Mutating a nanobody against a Thiorhodovibrio anti-sigma factor antagonist

The target is an anti-sigma factor antagonist from Thiorhodovibrio.

Target sequence: MMPSNGQHLDRNTNSMDILVEKQSDALVFVIKGRLDGSTAPRLQEQLISQLAAAPVVILDCAALDYISSAGLRVLLLATKECKKAKRPFGICNLQNEVQEVFKMSGFSSIIGIFDSREQALEKLVPPA

Starting nanobody (the binder), numbered sequentially along the chain: EVQLVESGGGLVQAGGSLRLSCVASGINVRDNLMAWYRQPPGNERDWVATIFEEFLLYADSVKGRFTVSRDNAKNTLYLQMNSLEPEDTATYYCWDLNAHIWGQGTLVTVSS

Backbone model:
């Protein structure tokens, strides 16, 4: 017998899921899993390609468990591009461990960070 | 073992300049996210500046006056401080994201 024991095939060790939702005039990227050197390029491609078309971009990080320097780099690029284009960009629902990385690296002084998606929408999406 | 050693502090008059150094061992400053912090007397440590690849980030209170840089061959992080004000008086520390460590700091005193 042999089922190969496929337990070492856990794809979630470095996996990340991205769900893109439209809410009001914002494009919300729901990030799940790990944002590291193996997953950051995928987020960069999806995020940067849509910044020019979206009036407001929000990252919902409620299910983001880990961020590395590669992930931080993607968020720095997005912040820079949105600032150049004068388009609001914000992040919400950071877990404590990830929020501490943002704080210690100085990101919390540069990026709009909100406790909830509702707060981010309220602050970043203009009233109709 | 990772160590960070700050130096270059001293007494300077308002309007003057200082250059702080942070010599690292056990890590490479080239590839790491590194930051300068300062702790004014009797206060908490405050973020000053971050260097990471081509990105340079500064606290609003120091923008235009301070510049963070590095010398990869000497494995050293620098903070050039110009147009110093008495409010810049603090012990300055460098910090590394991966190692989560601080040096002993270097005292900068700016007199009016």
């Amino acid at each position: 017998m042999m089922p190969s024991n496929g337990q070492h095939l856990d794809r979630n060790t470095n996996s990340m899921d991205i769900l893109v939702e439209k809410q009001s005039d914002a494009l919300v990227f729901v990030i799940k899993g790990r944002l590291d050197g193996s997953t950051a390029p995928r987020l960069q491609e999806q995020l940067i390609s849509q910044l020019a078309a979206a009036p407001v971009v929000i990252l919902d990080c409620a299910a983001l468990d880990y961020i590395s320097s590669a992930g931080l780099r993607v968020l720095l690029l997005a912040t820079k591009e949105c600032k150049k284009a004068k388009r609001p960009f914000g992040i919400c629902n950071l877990q404590n461990e990830v929020q501490e990385v943002f704080k210690m690296s100085g990101f919390s002084s540069i990026i709009g960070i909100f406790d909830s998606r509702e707060q981010a929408l309220e602050k970043l999406v203009p009233p109709a | 073992e990772v160590q960070l050693v700050e130096s270059g502090g001293g007494l300077v008059q308002a309007g003057g300049s200082l250059r702080l150094s942070c010599v690292a061992s056990g890590i490479n400053v080239r590839d790491n996210l590194m930051a300068w912090y300062r702790q004014p007397p009797g206060n908490e440590r405050d973020w000053v500046a971050t260097i990471f690849e081509e990105f340079l980030l500064y606290a609003d209170s120091v923008k235009g006056r301070f510049t963070v840089s590095r010398d990869n061959a000497k494995n050293t992080l620098y903070l050039q401080m110009n147009s110093l004000e008495p409010e810049d008086t603090a012990t300055y520390y460098c910090w590394d994201l991966n190692a989560h460590i601080w040096g002993q700091g270097t005292l900068v005193t700016v007199s009016s």

Every structure and outcome here is computed rather than measured, with each effect judged by how a predicted interface scores.

Problem. The first parent sequence is the starting nanobody. How does it respond to Thr50Gln/Phe55Tyr/Leu57Trp in CDR2 together with Trp95Leu in CDR3?

Solution. The mutant is predicted to destabilize the complex severely and is discarded. In the parent, Thr50 hydrogen-bonds to the backbone of target Ser105, Phe55 and Leu57 share target Leu76, and Trp95 rests on target Met104. The mutant cannot be placed reliably, so its contacts are unknown and no single mutation can be blamed.

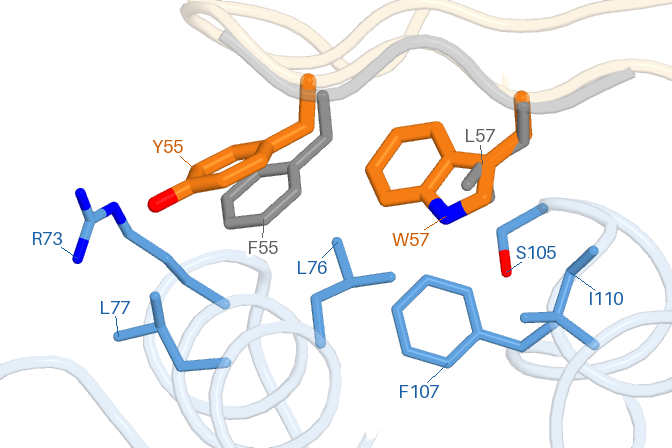
Phe55Tyr/Leu57Trp laid onto the parent's pose near target Arg73, Leu76, Phe107 and Ile110, with old side chains gray, new ones orange and target residues blue. In every panel, a dashed line is a polar contact in that particular model; only those that persist from model to model count as bonds in the text.

Problem. What follows from Asn32Asp in CDR1 with Phe52Leu in CDR2?

Solution. The pair is expected to help and enters the parent sequence. Leu52 keeps phenylalanine's packing on target Ser69 and Arg73 and adds Leu72, while Asp32 grazes target Ser69, which also gains hydrogen bonds from binder Asn98 and the Leu33 backbone. The smaller leucine may let the loops settle closer, though neither mutation is tested alone.

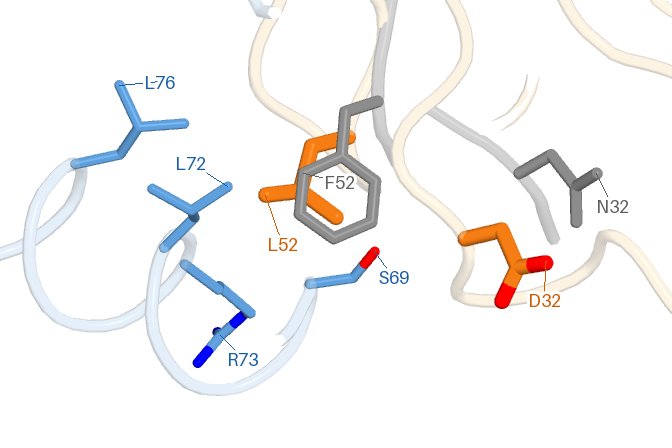
Phe52Leu/Asn32Asp beside target Ser69, Leu72, Arg73 and Leu76.

Problem. How does Asp32Met/Glu54Gln/Leu97Ser/Asn98Thr, spanning all three CDRs, compare?

Solution. It is far inferior by the score, so the parent stays. None of the new residues holds a steady contact. Neutral Gln54 loses the salt bridge to target Arg73, small polar Ser97 loses the packing on target Val101, and Thr98 loses the hydrogen bonds to target Ser69. Any of these could contribute.

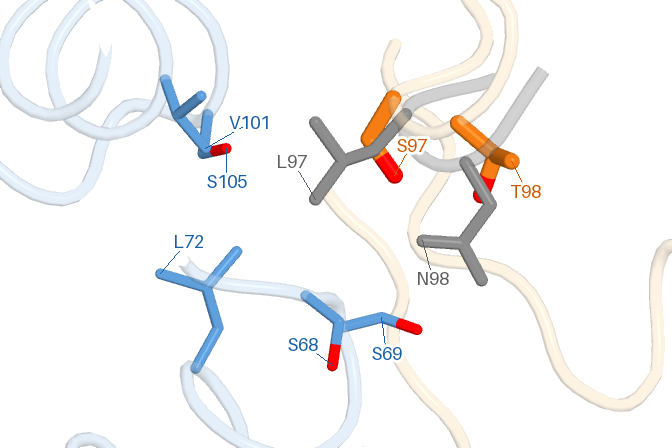
Leu97Ser/Asn98Thr near target Ser69, Leu72 and Val101.

Problem. What is the effect of Leu52Asn/Trp95Leu?

Solution. The prediction is a heavily damaging change, which is dropped. Polar Asn52 only brushes target Ser69, where leucine packed against Ser69, Leu72 and Arg73. Leu95 hardly reaches target Met104. Both mutations probably leave nonpolar surface poorly covered.

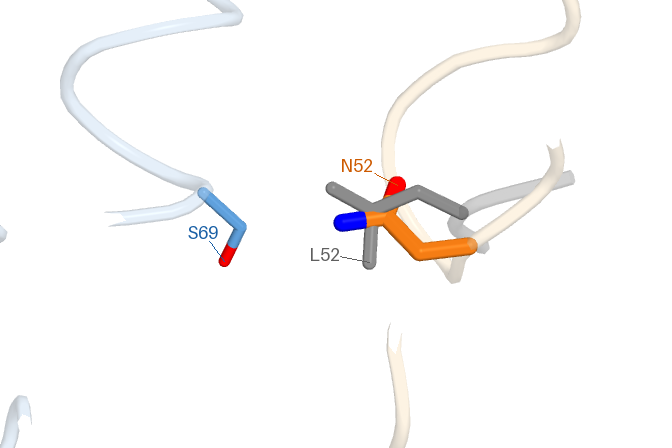
Leu52Asn near target Ser69, with the parent laid onto the mutant's pose.

Problem. What happens with Leu57Phe/Leu97Val?

Solution. These mutations are predicted to be tolerated, with no clear gain, and the parent is retained. Phe57 adds target Leu76 and Gly106 to leucine's contacts with Phe107 and Ile110. The shorter Val97 only skims target Val101, and binder Asn98 loses its hydrogen bonds to target Ser69. Gains and losses may cancel.

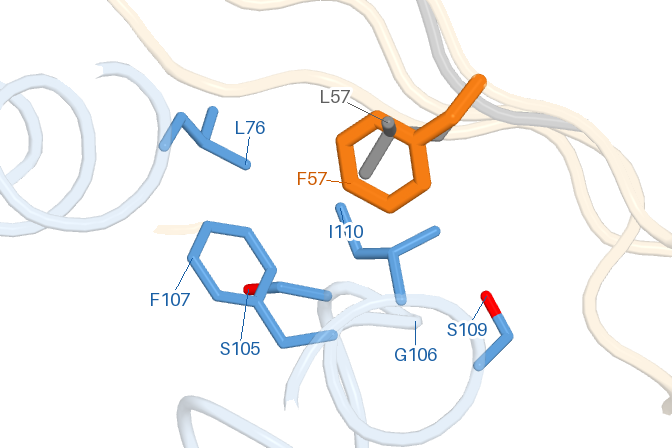
Leu57Phe among target Leu76, Gly106, Phe107 and Ile110.

Problem. How does the complex fare with Glu53Asp/Trp95His?

Solution. This mutant is expected to hurt badly and is set aside. Asp53 preserves glutamate's salt bridge to target Arg73, although binder Glu54 loses its own. The smaller, more polar His95 makes little contact with target Met104. Losing tryptophan's broad ring is the likelier cause, but the pair does not separate the two.

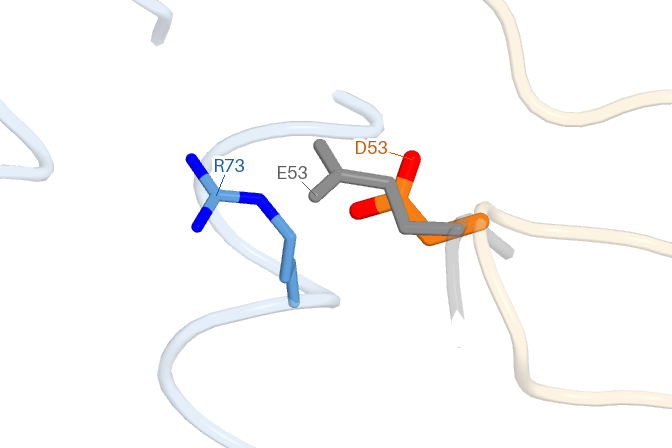
Glu53Asp next to target Arg73.

Problem. What does Leu33Thr do by itself in CDR1?

Solution. It is predicted to stabilize the complex and is carried forward. Thr33 gives up leucine's packing on target Ser69, Ser105 and Phe107, but keeps the backbone hydrogen bond to Ser69 and adds another through its hydroxyl. Binder Asp32 now bonds to that serine too, while binder Thr50 and Leu52 pack against target Phe107. A small polar side chain seems to work here when neighbors take over the packing.

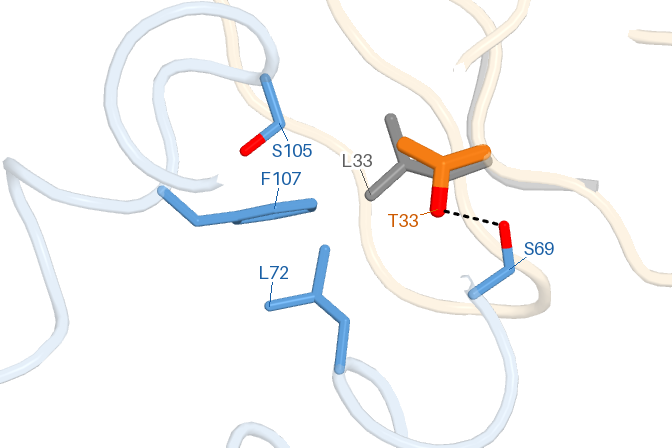
Leu33Thr near target Ser69, Ser105 and Phe107.

Problem. What comes of Arg30Ser/Thr33Leu/Leu56Thr/Asn98Asp, which restores leucine at 33?

Solution. The mutant is superior by the score and becomes the parent sequence. Leu33 again packs on target Ser105 and Phe107. Asp98 keeps asparagine's hydrogen bond to target Ser69, adds one to its backbone and packs against it, while binder Asp32 loses its bond there. Positions 30 and 56 make no steady contact before or after. A carboxylate accepts hydrogen bonds well, so Asp98 is a plausible contributor, but the credit belongs to the set.

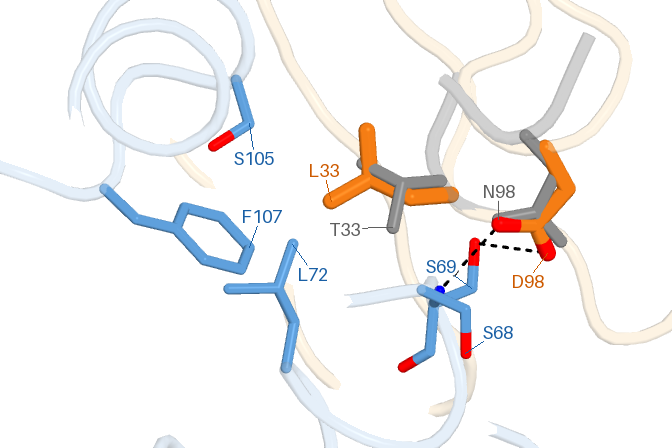
Thr33Leu/Asn98Asp around target Ser69, Ser105 and Phe107.

Problem. What if two CDR2 acids are shortened, as in Glu53Asp/Glu54Asp?

Solution. The change is predicted to be advantageous, and both mutations are kept. Asp53 retains the salt bridge to target Arg73 without glutamate's packing, and position 54 loses a faint contact with target Leu77. The benefit may be indirect, since the binder's Asp31 backbone now bonds to target Arg73 and Phe55 gains target Phe107 and Ile110. This also casts further suspicion on Trp95His in the earlier Glu53Asp mutant.

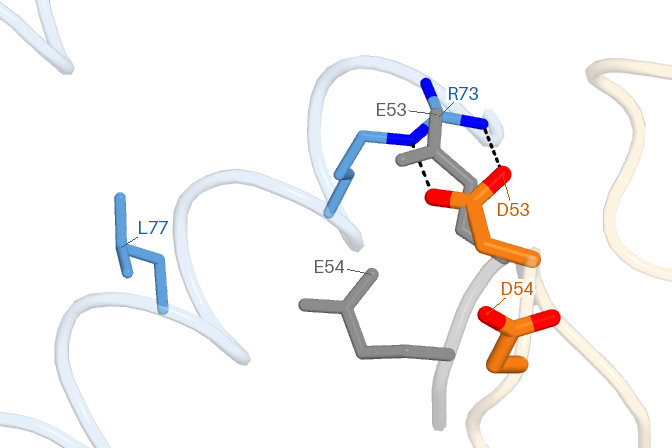
Glu53Asp/Glu54Asp near target Arg73 and Leu77.

Problem. Where does Leu52Tyr/Trp95Ile rank?

Solution. By the score it is greatly inferior, and the parent stands. Tyr52 hydrogen-bonds to target Arg73 but loses leucine's packing on Leu72, and Ile95 scarcely meets target Met104. Binder Leu33 also loses its backbone bond to target Ser69 and its packing on Ser105 and Phe107. One new hydrogen bond apparently cannot repay these losses.

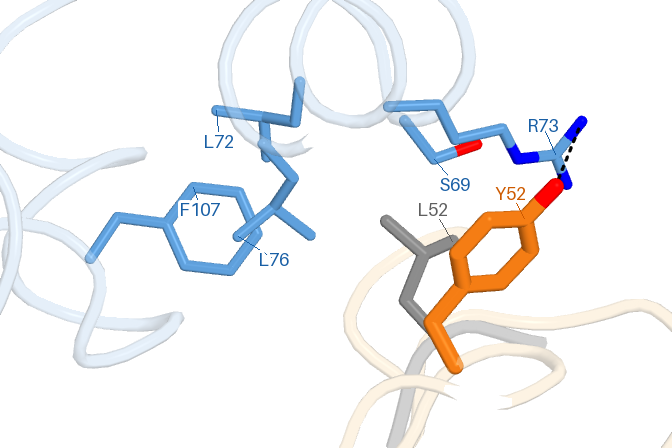
Leu52Tyr beside target Ser69, Leu72 and Arg73.

Problem. What is the result of Asp31Glu/Leu52Gln/Phe55Asn/Leu97His?

Solution. Strong destabilization of the complex is predicted, so nothing is kept. Glu31 preserves the backbone bond to target Arg73. Gln52 bonds to the target backbone at Ser69 and Arg73, Asn55 to target Lys80, and His97 to the backbone of target Ile67. However, position 52 leaves target Leu72, and position 55 leaves target Phe107 and Ile110. Polar groups pay to shed water, which may make them poor substitutes for nonpolar packing here.

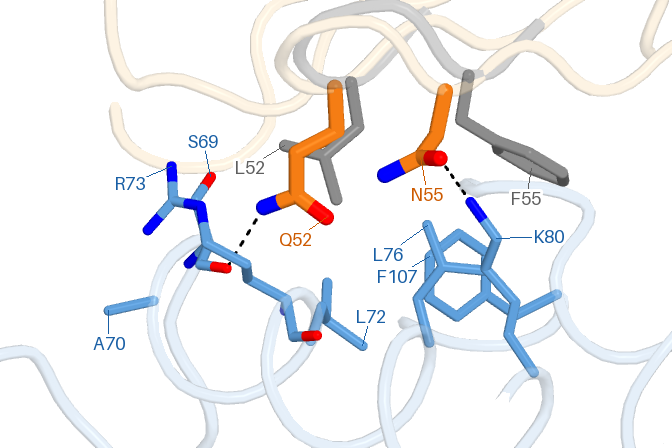
Leu52Gln/Phe55Asn near target Ser69, Arg73, Leu76 and Lys80.

Problem. What does the single CDR3 mutation Asp98Ser do?

Solution. It is expected to hurt greatly and is rejected. Aspartate packs on target Ser69 and bonds to both its side chain and its backbone, whereas the shorter, neutral serine makes no steady contact. Binder Asp32 picks up a bond to that target residue, evidently without compensating. Position 98 appears to need aspartate's reach, its charge or both.

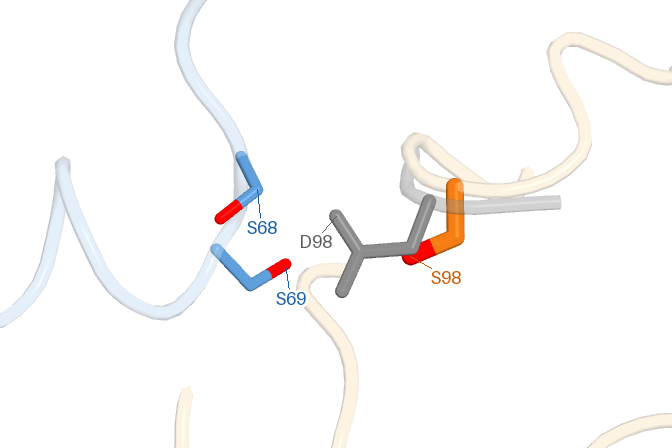
Asp98Ser near target Ser68 and Ser69.

Problem. How do four aromatic residues, Leu33Tyr/Leu52Trp/Leu57Phe/Leu97Trp, perform?

Solution. Together they are predicted to be very damaging, leaving the parent in place. Tyr33 adds hydrogen bonds to target Ser105, Trp52 reaches target Leu76, as does Phe57, and Trp97 bonds to the backbone of target Ile67. Yet binder Phe55 loses target Phe107 and Ile110. The added contacts do not explain the result, though three large rings around target Leu72 may crowd the interface.

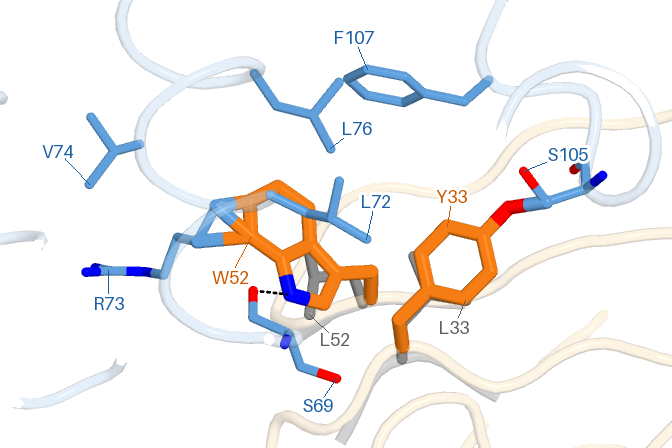
Leu33Tyr/Leu52Trp among target Ser69, Leu72, Arg73, Leu76 and Ser105.

Problem. What is the outcome of Asn28Thr/Asp54Glu/Phe55Tyr/His100Lys?

Solution. The mutant is inferior by the score and is not adopted. Positions 28 and 54 stay clear of the target, and position 100 still only grazes target Tyr66. Tyr55 keeps target Leu76 and Lys80 and gains a hydrogen bond to the lysine, but loses Phe107 and Ile110. Its hydroxyl may draw the ring off that nonpolar patch, although the other mutations could also matter.

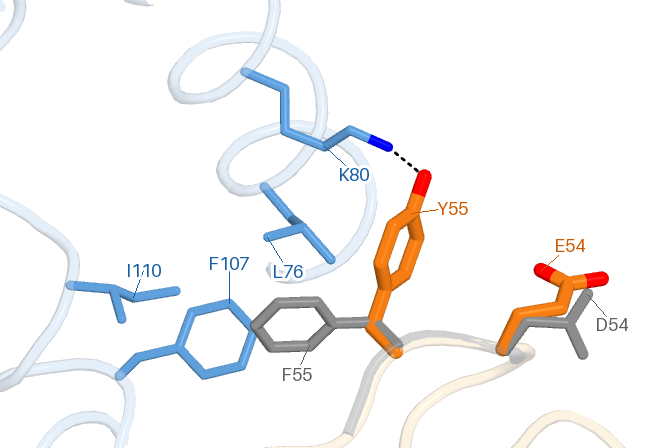
Phe55Tyr/Asp54Glu near target Leu76, Lys80, Phe107 and Ile110.

Problem. How does Leu33Tyr behave alone?

Solution. It is predicted to destabilize the complex sharply, and leucine stays. Tyr33 keeps leucine's contacts, adds packing on target Ser69 and Leu72, and bonds to target Ser105. Meanwhile target Met104 loses its backbone hydrogen bond from binder Tyr37 and its packing with Trp95. The large ring seems to improve its own contacts by displacing those of its neighbors.

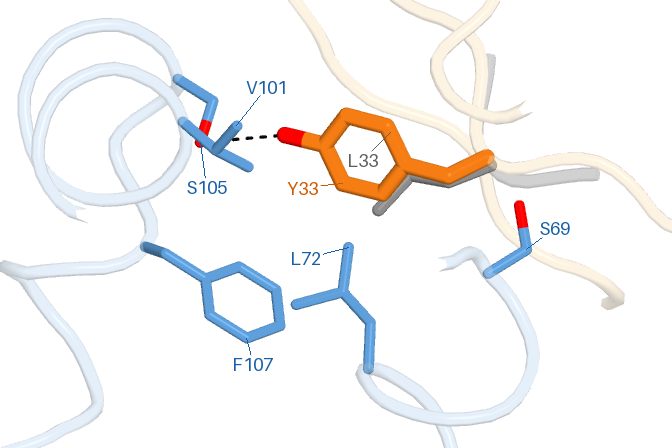
Leu33Tyr surrounded by target Ser69, Leu72, Ser105 and Phe107.

Problem. What follows from Asp31Ser/Asp32Pro/Leu57Arg/Leu97Ile?

Solution. The combination is expected to hurt substantially and is passed over. Ser31 loses the backbone bond to target Arg73. Pro32 packs on target Ser69, but neighboring Leu33 loses its backbone bond there, perhaps because proline constrains CDR1. Arg57 bonds to target Ser109 and the Gly106 backbone, while bringing a charge beside nonpolar Phe107 and Ile110. Ile97 still packs on target Val101.

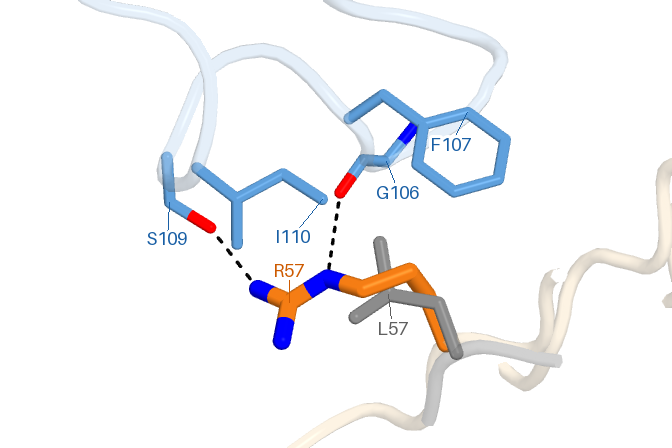
Leu57Arg near target Gly106, Phe107, Ser109 and Ile110.

Problem. How does Leu57Thr/Leu97Phe compare with the parent?

Solution. The score marks it as much inferior, so the parent is unchanged. Thr57 keeps target Gly106 and Ile110, adds Phe107 and bonds to the Ser105 backbone. Phe97 spreads from target Val101 onto Ile67, Ser68 and Leu72. Elsewhere, binder Phe55 loses target Ile110 and Trp102 loses target Met104. These losses may matter, but the contacts give no clear explanation for so large a drop.

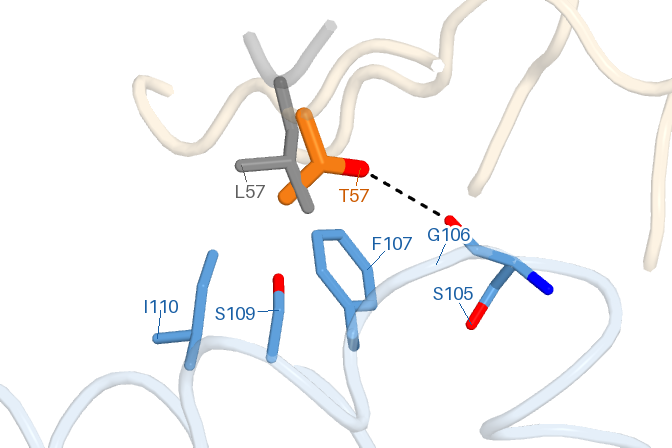
Leu57Thr near target Ser105, Gly106, Phe107 and Ile110.

The best design overall carries Arg30Ser/Asn32Asp/Phe52Leu/Glu53Asp/Glu54Asp/Leu56Thr/Asn98Asp. It is far superior to the starting nanobody by the score, and its interface is predicted with confidence.

Final sequence: EVQLVESGGGLVQAGGSLRLSCVASGINVSDDLMAWYRQPPGNERDWVATILDDFTLYADSVKGRFTVSRDNAKNTLYLQMNSLEPEDTATYYCWDLDAHIWGQGTLVTVSS

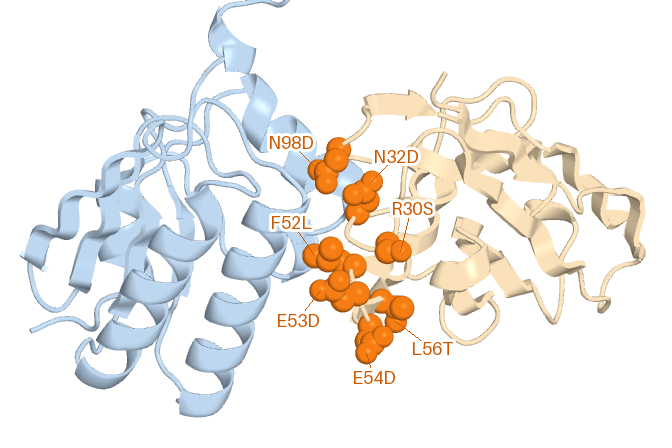
The whole final complex, with the target pale blue, the binder pale orange and side chains that differ from the start as orange spheres.

The predictions favor a nonpolar center with a few polar anchors. Binder Leu52 packs on target Leu72 and Arg73, Phe55 and Leu57 cover the patch formed by target Leu76, Phe107 and Ile110, and Leu97 meets target Val101. Binder Trp95, Trp102 and Tyr37 surround target Met104. The anchors are Asp98 and the Leu33 backbone at target Ser69, Asp53 and the Asp31 backbone at target Arg73, and Tyr37 and Thr50 at the target backbone of Met104 and Ser105. Binder position 33 suits a modest side chain, either leucine or threonine.

Single mutations argue against tyrosine at binder position 33 and serine at 98. Combined mutations argue, less directly, against shrinking Trp95, putting polar or larger residues at 52 and 97, or making 55 and 57 more polar. In these models, an extra hydrogen bond or a bigger ring is seldom worth disturbing the packing around it.